The target is a STAS/SEC14 domain-containing protein from Hymenobacter.

Target sequence: MPLPAPDYLDVAYRADLDVLLARWMRRVTLEEMQQGYLYLLEQAEEHACRYWLLDARRRSNTDREGAGWMVNTFLPSLHARLEGRTYLAYLLVPAIMRDVEADAAFPPASFFTGKPFIGERFIDEREAIAWLQAAHQEPATA

Starting minibinder: GLEEYKGKNLSPDQKEIIRLIEELMEKGMIGAAKDLEFIFKTYSNDYSKALAMIKSSNEFALENA

The predicted pose of the binder on its target:
């Protein structure tokens, strides 16, 4: 049985781009965040899509505990369900972007070297989409 | 926790998931164990998928312990 669609996360697959658009509609608790990402993974598996736009602009806060779960637990588990590297484009408001970049709890770019997942942060949706489109040209390595 | 699973008839996948989570607890990696519990409790209908994810995450946690 598939996981229920949460009311706080709008997920749409753009077949023309082969990108999964996940838009957080409000602030969420840690458990809601975790449940939303597991639902998103089911949608990604259904569409065989490894290119995710994660629009967190409406969440409006940093989430250090959630970042830990993402980095240490959720992201390392993705290749068990998906074939190839997963690309996560995080779309943030500028104030949150600055807070995250200044906080050592959030991984630097070097963290992703050699991993079956890669994350990048953006304030501009067009740039995030362009990054995901460029990622389609890379080999599907684990 | 895992108390709600004590004394129940568990599938082989559920037993293996619980064993993996308890192994982390025994090694003092309580945060990692709790993070995996959420995955386990979320997948009430497909424990083979949960097990695959938990194995992958557990290997990562042990490599970075």
């Amino acid at each position: 049985m598939p996981l229920p669609a949460p009311d706080y996360l709008d997920v749409a697959y753009r077949a023309d781009l082969d990108v999964l658009l996940a838009r957080w509609m409000r602030r969420v608790t840690l458990e809601e965040m975790q449940q939303g990402y597991l639902y998103l993974l089911e949608q990604a598996e259904e569409h065989a899509c490894r290119y995710w736009l994660l629009d967190a602009r409406r969440r409006s806060n940093t989430d250090r505990e959630g970042a830990g779960w993402m980095v240490n637990t959720f992201l390392p588990s993705l290749h068990a369900r998906l074939e190839g590297r997963t690309y996560l484009a995080y779309l943030l408001v500028p104030a949150i972007m600055r807070d995250v970049e200044a906080d050592a709890a959030f991984p630097p770019a070097s963290f992703f070297t050699g991993k079956p997942f890669i994350g990048e942060r953006f304030i501009d949706e067009r740039e995030a989409i362009a990054w995901l489109q460029a990622a389609h040209q890379e080999p599907a390595t684990a | 926790g895992l108390e709600e699973y004590k004394g129940k008839n568990l599938s082989p996948d559920q037993k293996e998931i619980i064993r993996l989570i308890e192994e982390l607890m025994e090694k003092g990696m309580i945060g990692a164990a709790k993070d995996l519990e959420f995955i386990f409790k979320t997948y009430s209908n497909d424990y083979s998928k949960a097990l695959a994810m938990i194995k992958s995450s557990n290997e990562f946690a042990l490599e970075n312990a």

All structures and binding effects described here were computed rather than measured.

## Trial 1: T42I

T42I, in binder helix 2, was evaluated, and the result was a looser predicted binder than the starting design. T42 had rested against target L3 and L38. The variant could not be placed reliably, so contacts did not explain the loss. T42 stayed.

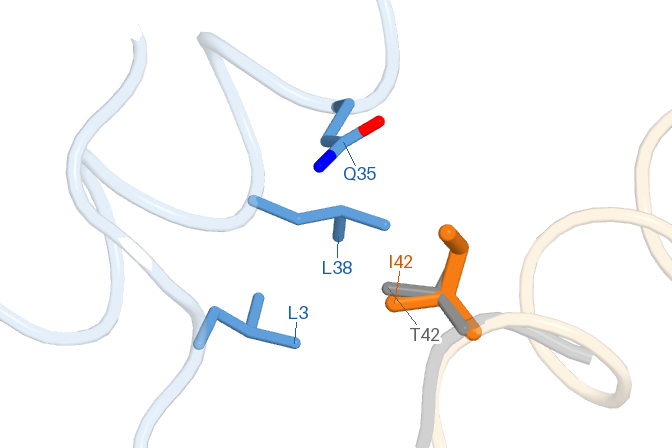
T42I near target L3, Q35 and L38, with the old side chain gray, the new one orange and target residues blue. Each close-up shows one of several predicted models, with close polar atoms joined by dashes; the text follows the consensus of the predictions, so the two can differ.

## Trial 2: M53I

What M53I, in helix 3, did to predicted binding was reduce it relative to the start. M53 had packed against target L41, S77 and R81. No dependable pose emerged for the variant, but a shorter, β-branched side chain may fit poorly where flexible methionine lay. The change was dropped.

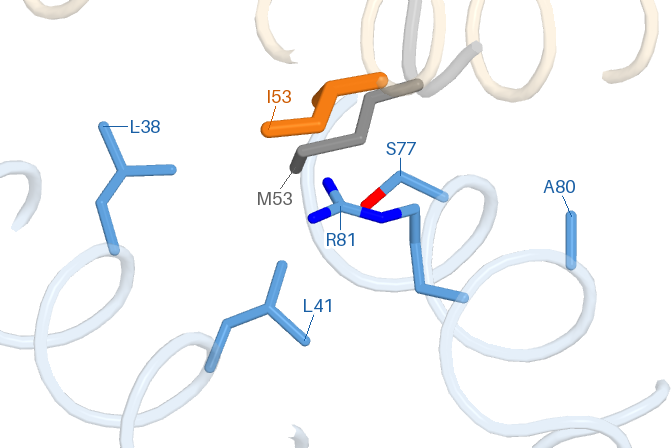
M53I with target L38, L41, S77, A80 and R81.

## Trial 3: A32Y, D35N, L36M, A52S

A32Y, D35N and L36M in helix 2, with A52S in helix 3, likely made the binder tighter than the start. Y32 reached target N72, where alanine had made no lasting contact. N35 kept the aspartate's packing on target W69 and T73 and added a hydrogen bond to T73. M36 lost leucine's faint touch on that threonine.

A52 had only grazed target A80, whereas S52 hydrogen-bonded to target R81. Binder Y43 shifted its hydrogen bond from R81 to the backbone of target L38, and binder K49 no longer held its charge close to that arginine. No single change could be credited from this trial, and all four were carried forward.

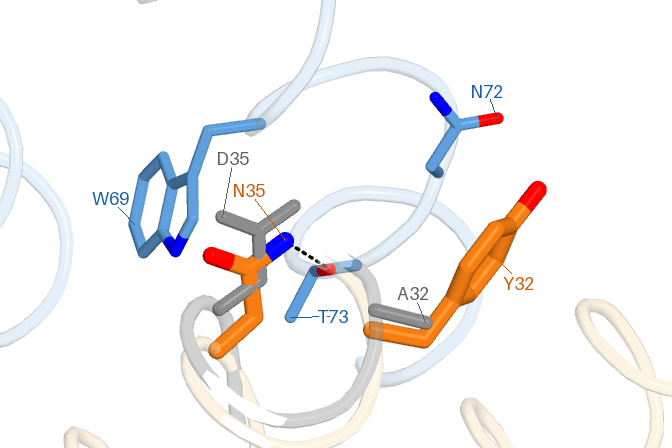
D35N and A32Y with target W69, N72 and T73.

## Trial 4: M53I

M53I was evaluated on the new background, and the variant was predicted to bind far more loosely than the best design so far. Methionine had still lain against target L41, S77 and R81, and isoleucine again left no trustworthy pose to inspect. M53 stayed.

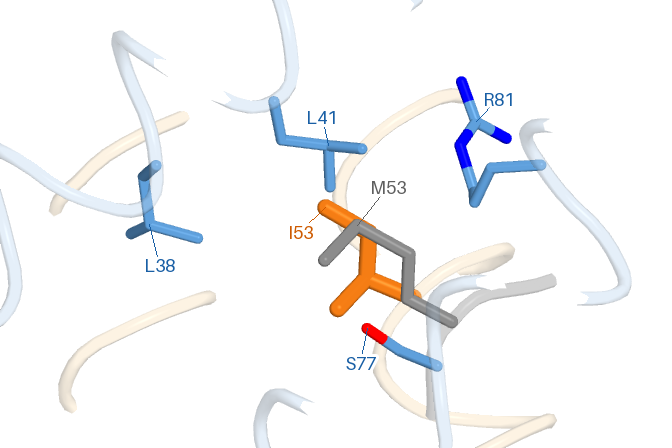
M53I with target L38, L41, S77 and R81.

## Trial 5: G31Q

The computed effect of G31Q, in helix 2, was to reduce binding. Glycine had no steady partner, and glutamine only brushed target E65. Binder Y43 and S52 lost their hydrogen bonds to the target, and binder K49 sat near the like charge of target R81. These indirect shifts may have caused the loss, and G31 was retained.

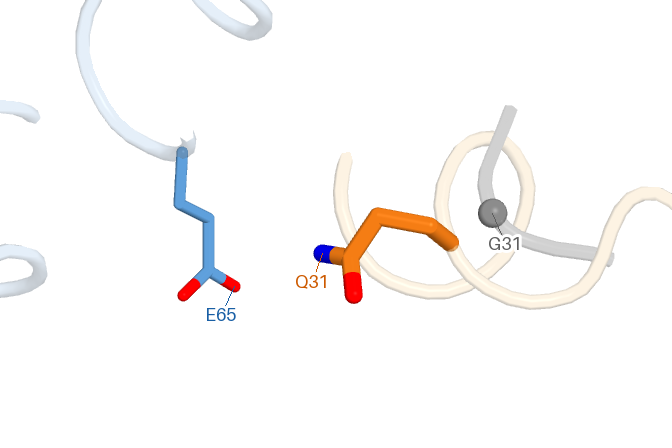
G31Q with target E65.

## Trial 6: S57A

S57A, in helix 3, likely made the binder tighter than the best design so far. Serine had hydrogen-bonded to the backbone of target N72 and T73, while alanine kept only the packing on T73. Binder F38 also lost contact with target Q35, and binder Y43 its bond to target L38.

The contacts alone did not explain the gain. Alanine favors helices and has no hydroxyl to strip of water, which may have outweighed the lost bonds. S57A was carried forward.

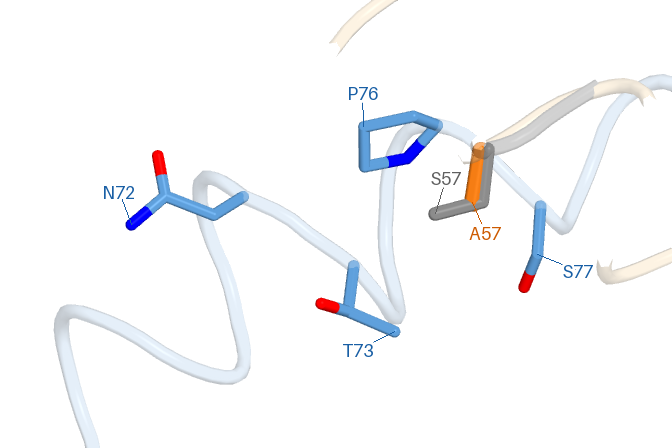
S57A with target N72, T73, P76 and S77.

## Trial 7: Y43D

Y43D, in the loop after helix 2, was tested and gave a far looser predicted binder than the best design so far. The tyrosine had covered target L3 and L38, and the variant had no reliable pose. A short, charged side chain probably suited those leucines poorly. Y43 stayed.

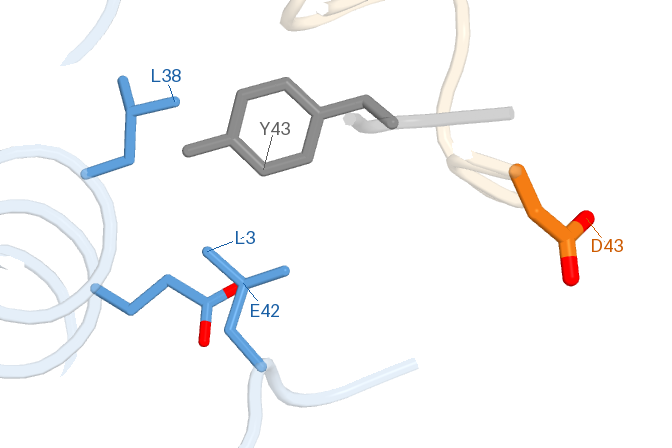
Y43D laid onto the earlier design's pose, with target L3, L38 and E42.

## Trial 8: M25I, I30E, S52A, S56A

What M25I (helix 1), I30E (helix 2), S52A and S56A (helix 3) together did to predicted binding was essentially nothing. Binder positions 25 and 30 had no steady target contact before or after. The alanines gave up hydrogen bonds, from S52 to target R81 and from S56 to the backbone of target P76, for glancing contacts.

Binder F38 regained target Q35, while binder Y32 lost a hydrogen bond to target N72. Gains and losses may have cancelled, and the set was not kept.

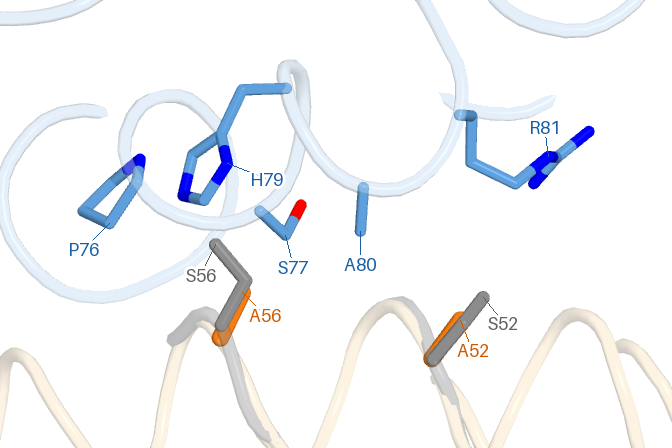
S56A and S52A with target P76, S77, H79, A80 and R81.

## Trial 9: Y43S

Y43S likely made the binder far looser than the best design so far. No convincing complex was found. Serine is uncharged and retains a hydroxyl, which suggested that the ring's packing on target L3 and L38 was what mattered. The change was discarded.

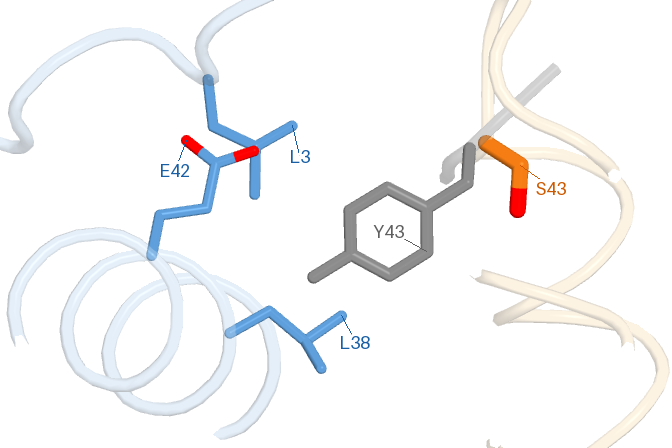
Y43S superimposed on the earlier design's pose, with target L3, L38 and E42.

## Trial 10: S52V

S52V was evaluated, and the variant was predicted to bind about as tightly as the best design so far. Valine replaced the hydrogen bond to target R81 with packing on A80 and R81. Binder M53 gained target L38 and F74, and binder F38 gained target Q35.

However, binder Y32 lost its hydrogen bond to target N72, and binder K49 its salt bridge to target E45. Added packing apparently balanced lost polar contacts, and S52 stayed.

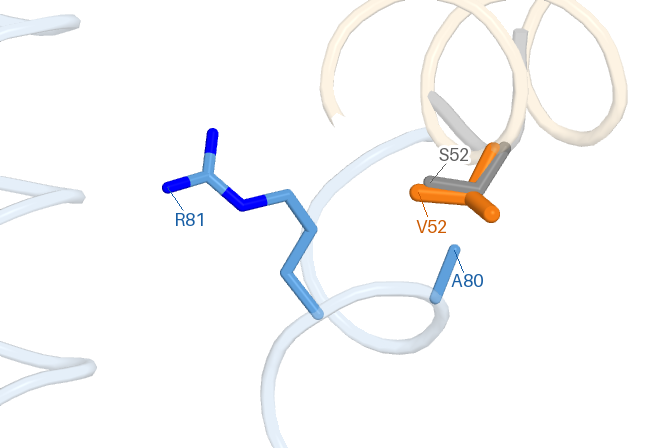
S52V with target A80 and R81.

## Trial 11: N35A

What N35A did to modelled binding was reduce it sharply. Asparagine had packed on target W69 and T73 and hydrogen-bonded to T73. The variant's placement was uncertain, but a methyl group cannot form that bond and probably filled less of the site. N35 was retained.

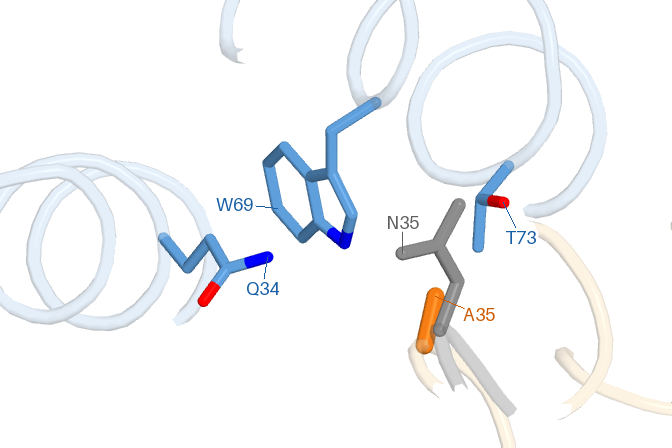
N35A laid onto the earlier design's pose, with target Q34, W69 and T73.

## Trial 12: Y43I

Y43I likely left the binder far looser than the best design so far. As with aspartate and serine, no reliable pose emerged. Hydrophobicity alone seemed insufficient, and covering target L3 and L38 may take tyrosine's reach and flat face. Y43 stayed.

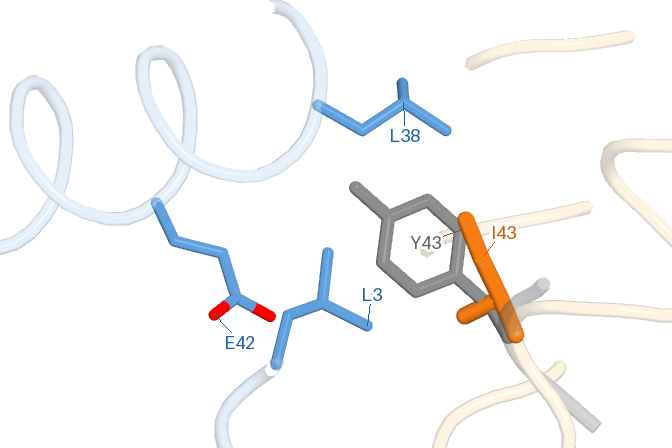
Y43I superimposed on the earlier design's pose, with target L3, L38 and E42.

## Trial 13: K49R

K49R, in helix 3, was tested and gave a tighter predicted binder than the best design so far. Lysine had formed salt bridges with target E42 and E45 and leaned on target R81. Arginine kept the E45 bridge and the R81 packing, though it lost E42 and brought its charge close to R81. Binder F38 regained target Q35.

Flat guanidinium groups can stack despite their like charges, especially near an acidic residue, which may explain the gain. K49R was carried forward.

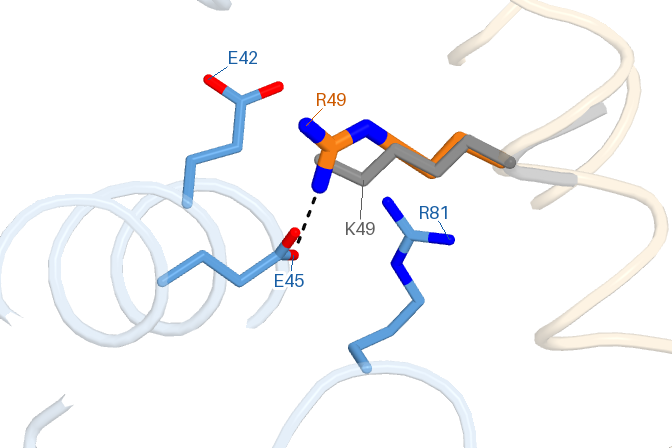
K49R with target E42, E45 and R81.

## Trial 14: N35D

The computed effect of N35D, a return to the starting residue, was to reduce binding greatly. Aspartate still lay against target W69 and T73 but lost the hydrogen bond to T73. Binder Y32 also lost its bond to target N72, and binder F38 its contact with target Q35.

This isolated one change from trial 3 and suggested that the site favored a neutral amide, which can donate a hydrogen bond and costs less to bury than a carboxylate. N35 stayed.

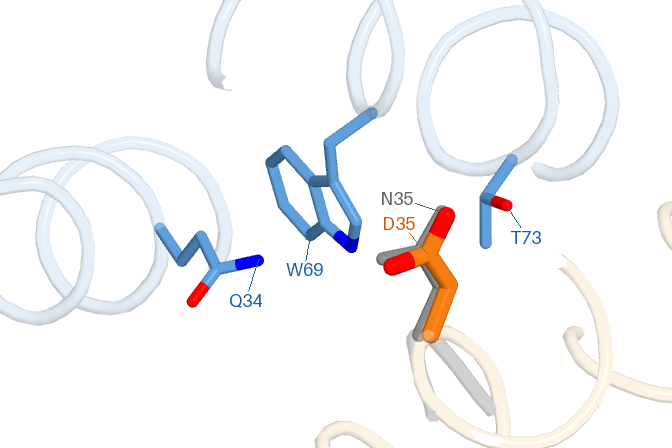
N35D with target Q34, W69 and T73.

## Trial 15: M53I

M53I, now alongside A57 and R49, likely made the binder looser than the best design so far. This time a pose was available: isoleucine kept target S77 and R81 but missed L41. Nearby contacts shifted both ways, with binder R49 gaining a salt bridge to target E42 and losing its packing on R81. Shorter reach toward L41 was a plausible cause, and M53 stayed.

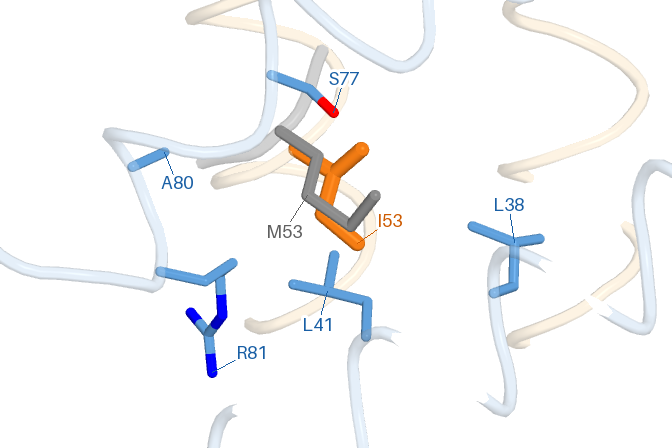
M53I with target L38, L41, S77, A80 and R81.

## Trial 16: S56A

S56A was evaluated alone, and the result was a tighter predicted binder than the best design so far. Serine had hydrogen-bonded to target H79 and the P76 backbone, whereas alanine only skimmed target P76, S77, H79 and A80.

As at binder position 57, helix stability or easier burial may have supplied a gain that contacts did not explain. In trial 8, the accompanying changes or the different background could have masked it. S56A was carried forward.

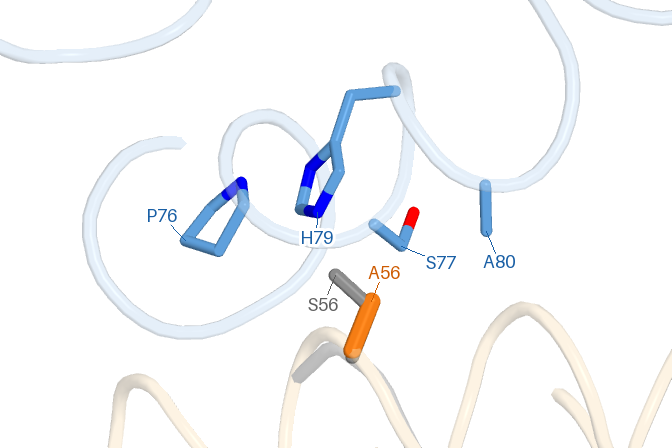
S56A with target P76, S77, H79 and A80.

## Trial 17: M53Q

What M53Q did to predicted binding was reduce it greatly. Glutamine packed against and hydrogen-bonded to target S77 and R81, while binder R49 gained a salt bridge to target E42 and binder A56 settled against S77. Like isoleucine, however, glutamine lost target L41. The new polar contacts apparently could not replace that hydrophobic one, and M53 stayed.

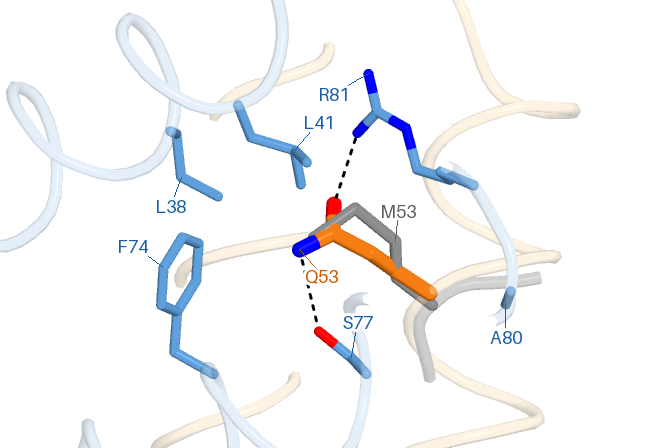
M53Q with target L38, L41, F74, S77, A80 and R81.

## The final design

The best design overall came from trial 16 and was predicted to bind far better than the start, with a confidently modelled interface. It carried A32Y, D35N, L36M, K49R, A52S, S56A and S57A.

Final sequence: GLEEYKGKNLSPDQKEIIRLIEELMEKGMIGYAKNMEFIFKTYSNDYSRALSMIKAANEFALENA

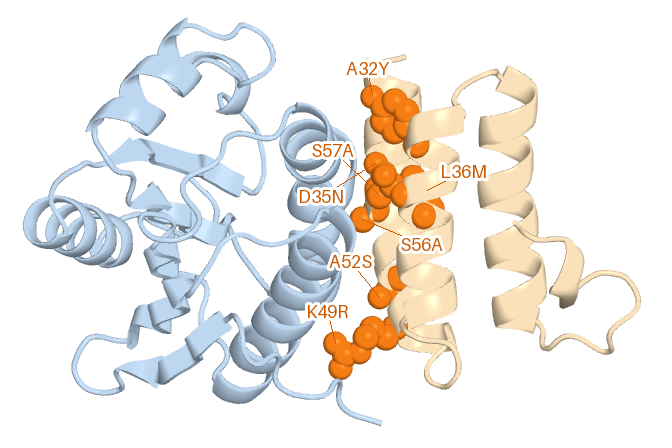
The whole final complex, with the target pale blue, the binder pale orange and side chains that differ from the start as orange spheres.

## What this target wants

The predictions favored tyrosine at binder position 43 over target L3 and L38, a long nonpolar methionine at 53 reaching target L41, and a neutral amide at 35 against target W69 and T73. They also preferred arginine to lysine at binder 49, beside target E45 and R81, and alanine to serine at binder 56 and 57. Binder 52 accepted serine or valine.

Aromatic packing, never tested in isolation, rounded out the modelled interface: binder Y32 on target N72, binder F38 on target E31, Q34, Q35 and L38, and binder F60 on target N72, P76, F111 and K115.

In the binder, the predictions argued against aspartate, serine or isoleucine at 43, isoleucine or glutamine at 53, alanine or aspartate at 35, isoleucine at 42 and glutamine at 31. Along helix 3, they favored well-fitted nonpolar side chains at 53, 56 and 57 over extra hydrogen bonds.